The target is cellulose synthase, possibly just one domain of it: MSDLDAARRRSLAYFDSTHCASQWNDVLRFLLEELYVSGGEQDAGAFLRHIGARMASELTLPDQQTLEGLERTLNELWRARDWGWVSLTAGETRLTIEHGAYPVAGHSEAERARGARAASALLAGAYGVWLERQGGDSTVPLRVVTAEAGKPLEFVYAREEVAGH

The starting design is a 76-residue minibinder: MRELDLDDPEDRERFLERQLRFEFSILSRILDRMEEIERNGGGTPEGRRALREYAELFDALFDLFESFFESFLPRR

A model of the two together, with the target as the first chain:
Amino acid sequence: MSDLDAARRRSLAYFDSTHCASQWNDVLRFLLEELYVSGGEQDAGAFLRHIGARMASELTLPDQQTLEGLERTLNELWRARDWGWVSLTAGETRLTIEHGAYPVAGHSEAERARGARAASALLAGAYGVWLERQGGDSTVPLRVVTAEAGKPLEFVYAREEVAGH
Amino acid sequence: MRELDLDDPEDRERFLERQLRFEFSILSRILDRMEEIERNGGGTPEGRRALREYAELFDALFDLFESFFESFLPRR
């Protein structure tokens, strides 16, 4: 980490020592509680996937020739937004996406678990769009494998045995 | 919720009504929260900032909810 980045973060922390960042955390916590508790797990997840898909549709990535190039481009995007890191691992029949250090609003165990599920839904929508646009097959499902607070999110993009289209 | 067949007109109407109720309930809760903040310190710097943040959220959600609802409509 450069000295400039450290000084920038310290300056931001000084200005955010008011309640501004805490108030945004409160707003996001309120929204997620209403979505999941009042709206239900299925509807909340579907809406968040829709948001992620829209976000990815607006954040166009350059065409990448390699998986390593795509991983680098995605990490540049996430670093700029302070949304953590991503790792792409290609297997013979699958692509595994691991996303760590994503933001999680909330303090209690229940709130943090909800935050992880919310992030997984949003990112599933986003990664689905980005993979399709990089030449992926829209009929190949992107599945959330792990969505637990305190752990990296894990997604699998795999041709189903029947998805030999 | 029971799985609905969106090709069945009655199920489609029930699903769309449920989606509108979901969306309006969320937007209504945000407005209620903003009213509460206004009553309990809307004149303070912290309260004004919170009100602006919730208003920005409301505007963004209104657009996103419209887009989400339209995703369930038949192709034009």

The site is a helical surface of the target. Down its middle runs a hydrophobic strip of Val27, Phe30, Leu31, Leu35, Phe47 and Ile51, bordered by Gln23, Trp24 and Asp26 at one end, Glu34 and Asp43 along one side, and His50 and Arg54 along the other. The binder lays two helices over it, the first toward the acidic side and the second along the strip. All structures and binding effects here are model predictions, not experimental findings. Each step mutates the incumbent, the best binder so far.

Step one is F68L. The binder's Phe68, on the second helix, rests against the target's Ala46, Phe47 and His50, with a backbone hydrogen bond to His50. Placed in the starting design, the mutation shifts predicted binding very unfavorably, and no reliable pose emerges. Leucine is still hydrophobic, so the likely loss is the broad, flat ring that lay among the target's own rings.

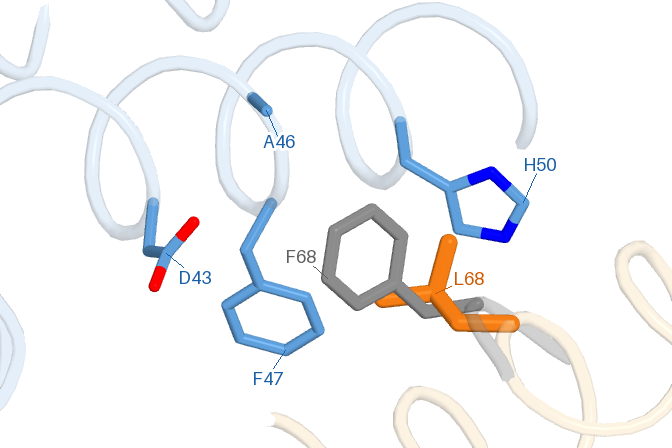
F68L is overlaid on the earlier pose near the target's Ala46, Phe47 and His50, with the old side chain gray, the new one orange and target residues blue. Here and below, any dashes link polar atoms that lie close in one sampled model; the text follows the consensus of the predictions, so the two can differ.

Step two is F22M+I26V, both on the first helix. Phe22 covers the target's Leu35, Gly39 and Asp43, while Ile26 touches its Glu34 and Leu35. Against the incumbent, the variant is predicted to bind tighter. Met22 keeps the ring's partners and adds the target's Ser38, Val26 keeps both of its own, and the binder's Gln19 settles against Asp43. A flexible methionine may follow this surface better than a rigid ring, though the two mutations cannot be separated. Both carry forward.

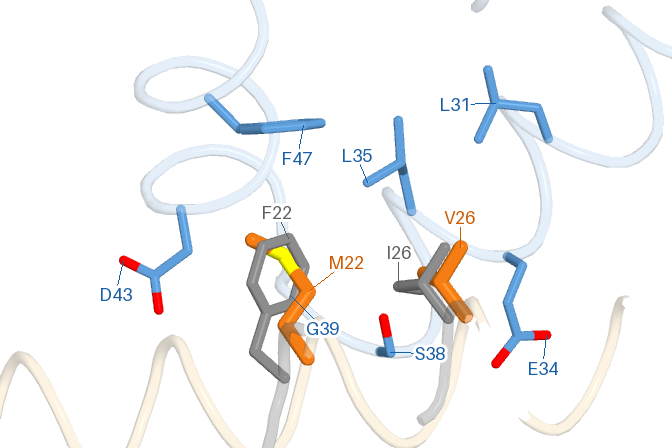
F22M+I26V is shown with the target's Glu34, Leu35, Ser38, Gly39 and Asp43.

Step three pairs M22T+S67Q. Met22 lies on the patch just described, and Ser67, on the second helix, hydrogen bonds to the target's His50 and Arg54. In silico this looks like a major downgrade. The pose shifts: Thr22 reaches only the target's Glu34 and Leu35, Gln67 just grazes Arg54, and the binder's Gln19 leaves Asp43. Threonine may be too short and glutamine too long, and either could be responsible.

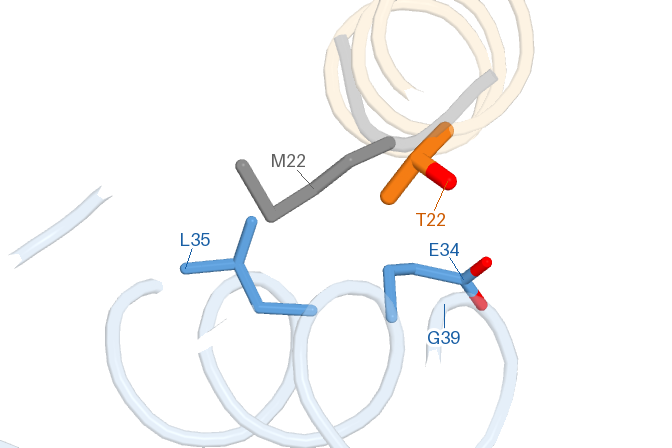
M22T is shown near the target's Glu34, Leu35 and Gly39, with the old binder overlaid on the new pose.

Step four is I30G+L61P. Ile30, on the first helix, only brushes the target's Phe30, whereas Leu61, on the second, sits on its Leu31 and Phe47. Put into the incumbent, the pair moves predicted binding sharply for the worse, leaving no dependable pose. Glycine and proline both destabilize helices, so the damage may be to the binder's fold as much as to its contacts.

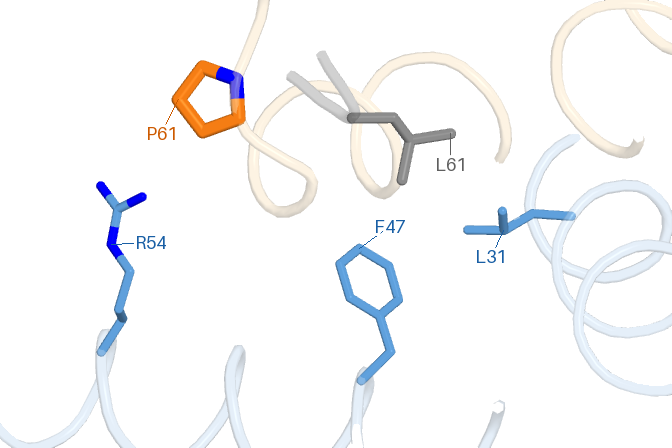
L61P is overlaid on the earlier pose beside the target's Leu31 and Phe47.

Step five is E53L+F68Y. Glu53, on the second helix, now touches only the target's Gln23, and Phe68 still lies against Ala46, Phe47 and His50. Of variant and incumbent, the variant is the tighter predicted binder. Leu53 spreads across the target's Gln23, Trp24 and Val27, and Tyr68 preserves all of the phenylalanine's contacts. Replacing a charge with a nonpolar group beside tryptophan and valine is a plausible source of the gain, but the hydroxyl may contribute too. The incumbent takes both.

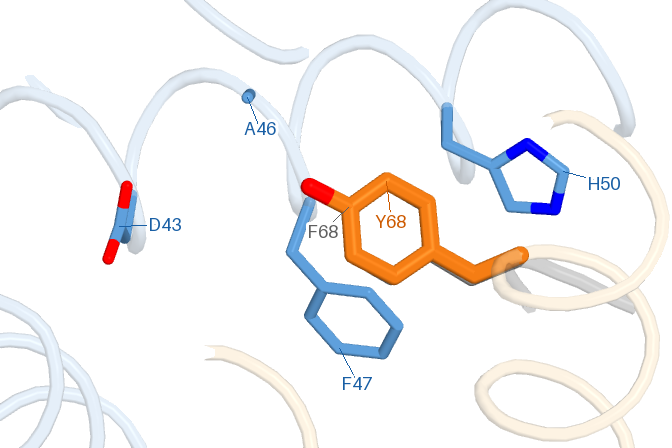
F68Y is shown against the target's Ala46, Phe47 and His50.

Step six is L61F+L64Y. Leu61 contacts the target's Leu31 and Phe47, and Leu64, a turn further along, its Phe47, Ile51 and Arg54. The computed result is a steep downgrade. Both rings keep those partners, but the binder's Arg29 loses its salt bridge to Glu34 and its Tyr54 comes off the target's Phe30. Extra bulk in the middle of the interface probably disturbs the fit around it.

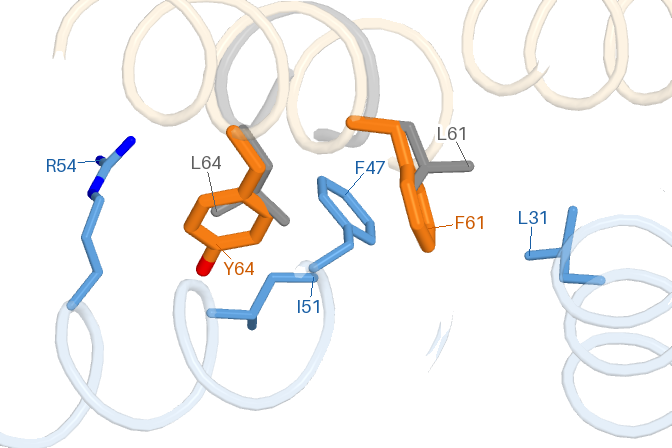
L61F+L64Y is shown with the target's Leu31, Phe47, Ile51 and Arg54.

Step seven, M22Y+S67A, changes the methionine lying over the target's Leu35, Ser38, Gly39 and Asp43 and the serine bonded to its His50 and Arg54. In the incumbent, these mutations shift modelled binding very unfavorably, and the pose becomes uncertain. Alanine cannot make the serine's side-chain hydrogen bonds, and tyrosine may crowd the patch. Phenylalanine did fit at 22 in the starting design, however, so a ring alone is not a sufficient explanation.

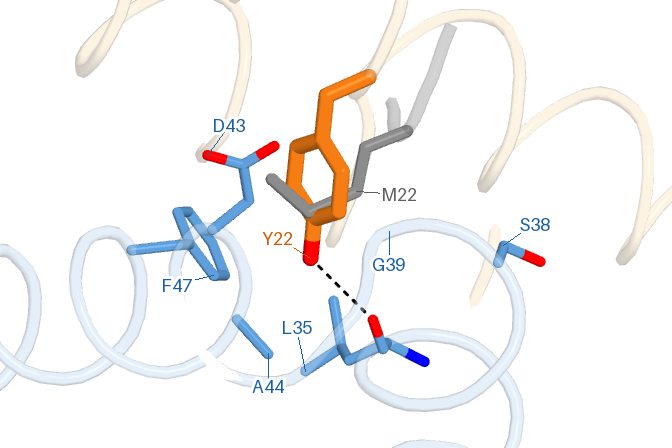
M22Y is shown near the target's Leu35, Ser38, Gly39 and Asp43.

Step eight is R29P. Arg29, on the first helix, leans on the target's Phe30 and Glu34 and forms a salt bridge with the latter. The variant is predicted to bind far more weakly than the incumbent. Pro29 scarcely reaches Glu34, and the binder's Ser25 and Arg33 lose their holds on Glu34 and Phe30 respectively. Losing the charge pair and distorting the helix probably both matter.

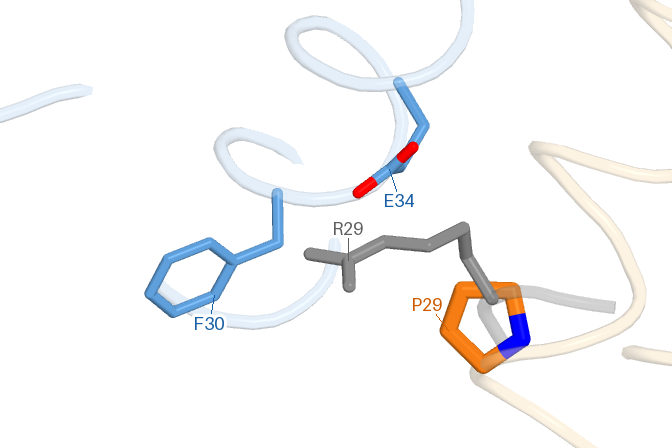
R29P is shown beside the target's Phe30 and Glu34.

Step nine, R29I+S67N, replaces that same salt-bridging arginine along with the serine at the target's His50 and Arg54. By prediction, it is a severe downgrade. Ile29 touches the target's Leu31 and Glu34 but cannot pair with the charge, while Asn67 retains both hydrogen bonds. Suspicion therefore falls on losing the arginine, even without a proline, although the asparagine is not cleared.

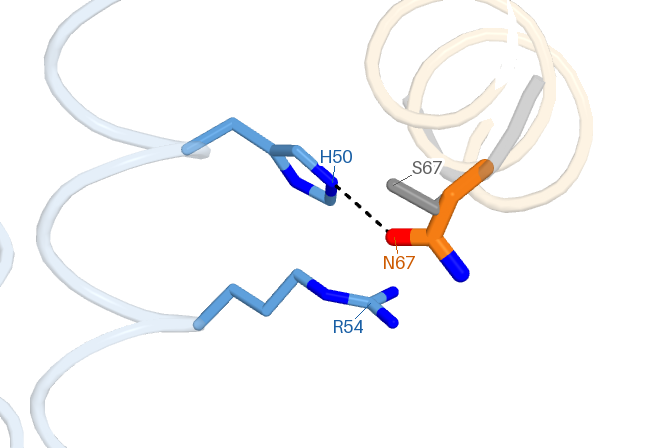
S67N is shown with the target's His50 and Arg54.

Step ten is L61F+Y68N. The two old side chains share the target's Phe47, with Leu61 also on Leu31 and Tyr68 on Ala46 and His50. Introducing the pair shifts computed binding heavily against the design, and no trustworthy pose is found. Removing the ring at 68 echoes step one and could be enough, but the phenylalanine at 61 may add to the harm.

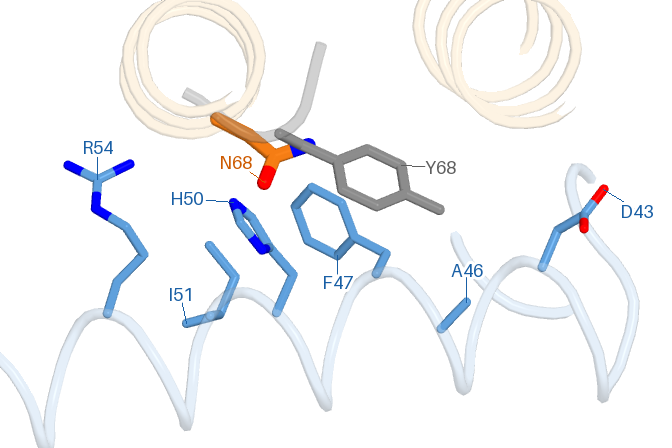
Y68N is shown near the target's Ala46, Phe47 and His50.

Step eleven is L61Q alone, at the leucine bridging the target's Leu31 and Phe47. Compared with the incumbent, the variant is expected to bind much more weakly, and it has no well-defined pose. Glutamine is close to leucine in size and comfortable in a helix, so the likely cost is burying a polar amide against two hydrophobic side chains.

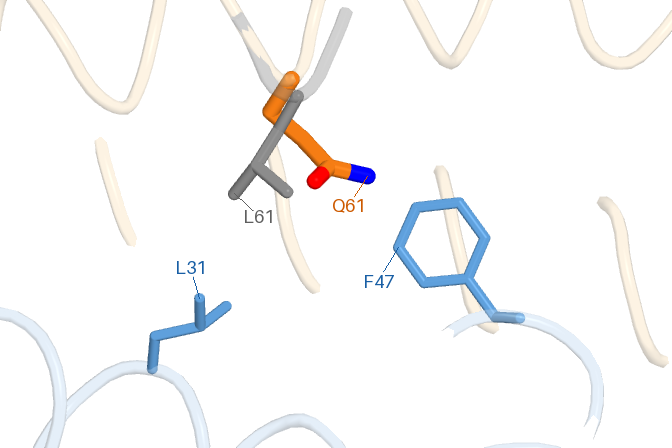
L61Q is overlaid on the earlier pose next to the target's Leu31 and Phe47.

Step twelve is L53W, where the leucine spans the target's Gln23, Trp24 and Val27. The calculation makes this a downgrade, though a milder one than the preceding step. Trp53 keeps Trp24 and Val27 but loses Gln23, and the binder's Arg33 and Tyr54 both part from the target's Phe30. The indole seems too large to fit without displacing its neighbors.

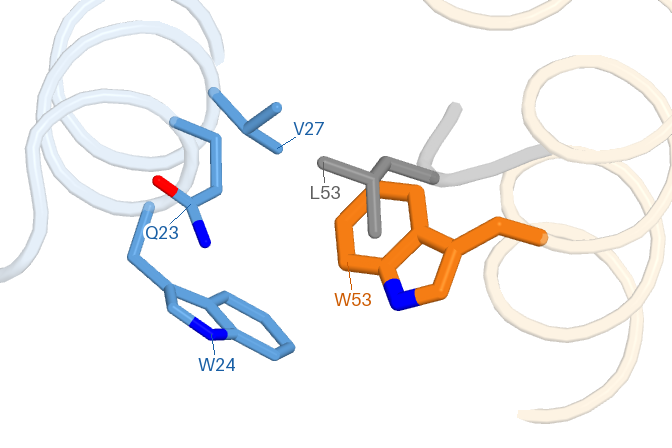
L53W is shown against the target's Gln23, Trp24 and Val27.

Step thirteen is F65I. Phe65, on the second helix, touches only the target's Phe47. The mutation leaves predicted binding about where it was. Ile65 makes the same contact, and the first helix trades a few contacts around the target's Asp43 and Glu34. A nonpolar side chain apparently suffices here, ring or not. The incumbent keeps Phe65.

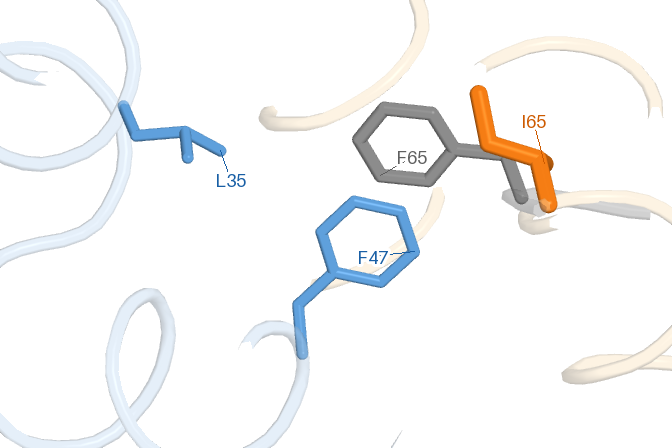
F65I is shown with the target's Leu35 and Phe47.

Step fourteen is L61K+Y68F, changing the leucine on the target's Leu31 and Phe47 and the tyrosine on its Ala46, Phe47 and His50. Versus the incumbent, predicted binding is far weaker, with no convincing pose. Phenylalanine served at 68 in earlier designs, so the likelier cause is the lysine, which brings a charge to a spot where even glutamine fared badly.

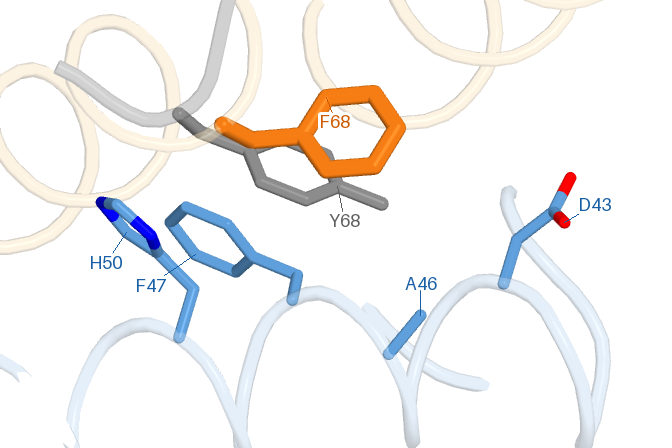
Y68F is overlaid on the earlier pose near the target's Ala46, Phe47 and His50.

Step fifteen is A50Y. The binder's Ala50, on the second helix, makes no consistent contact with the target. In silico, the mutation looks like an upgrade. Tyr50 lies across the target's Gln23, Asp26 and Val27 and hydrogen bonds to Asp26, while the binder's Ser25 gives up its bond to Glu34. Tyrosine likely suits this mixed edge because it offers a ring for packing and a hydroxyl for the carboxylate. It joins the incumbent.

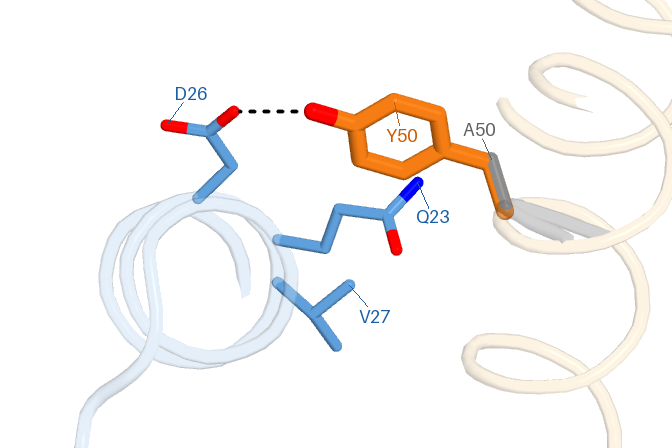
A50Y is shown with the target's Gln23, Asp26 and Val27, with the old binder overlaid on the new pose.

Step sixteen is R33S+L61F. Arg33, on the first helix, rests on the target's Phe30, and Leu61 on its Leu31 and Phe47. Placed in the incumbent, the pair shifts predicted binding strongly downward. Ser33 falls out of contact, Phe61 keeps the leucine's partners, and the binder's Arg49 loses Gln23. All three variants carrying L61F fare badly, suggesting that the ring is too bulky, though it is never tested alone.

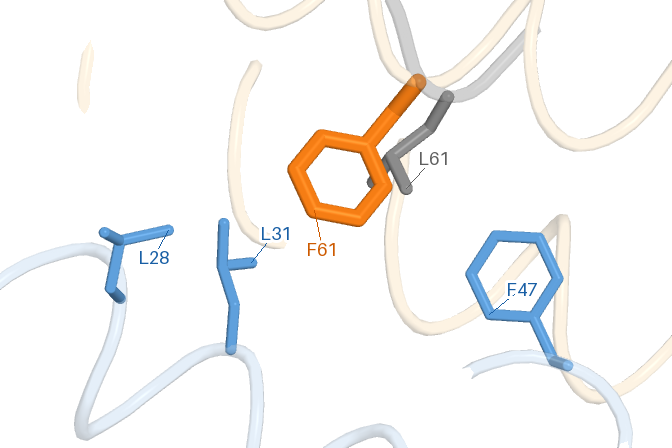
L61F is shown among the target's Leu28, Leu31 and Phe47.

The best design is therefore the one from step fifteen, F22M+I26V+A50Y+E53L+F68Y. It has a confidently modelled interface and is predicted to bind far better than the start.

Its sequence is: MRELDLDDPEDRERFLERQLRMEFSVLSRILDRMEEIERNGGGTPEGRRYLRLYAELFDALFDLFESYFESFLPRR

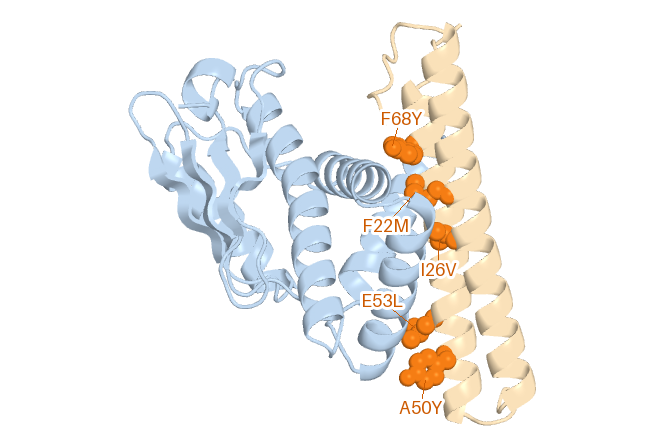
The final complex is shown with the target pale blue, the binder pale orange and the side chains that differ from the start as orange spheres.

For this target, the predictions favor a closely fitted hydrophobic core on the binder's second helix. Leu61 on the target's Leu31 and Phe47 is central, flanked by the binder's Leu57 and Leu64, while position 65 accepts phenylalanine or isoleucine. Position 68 needs an aromatic ring against the target's Ala46, Phe47 and His50. At the other end, the favored binder residues are leucine at 53, over Trp24 and Val27, and tyrosine at 50, reaching Asp26.

Around that core, the predictions favor the binder's Met22 and Val26 together over the target's Leu35, and Arg29 paired with its Glu34. Keeping the binder's Arg33 on Phe30 and Ser67 at His50 and Arg54 is prudent, though neither is changed on its own. They argue against polar or charged side chains at 61, losing the ring at 68, proline within the helices, and added bulk at 53 and probably at 61 and 64. A larger side chain pays off most clearly where it reaches target surface that a small one left untouched.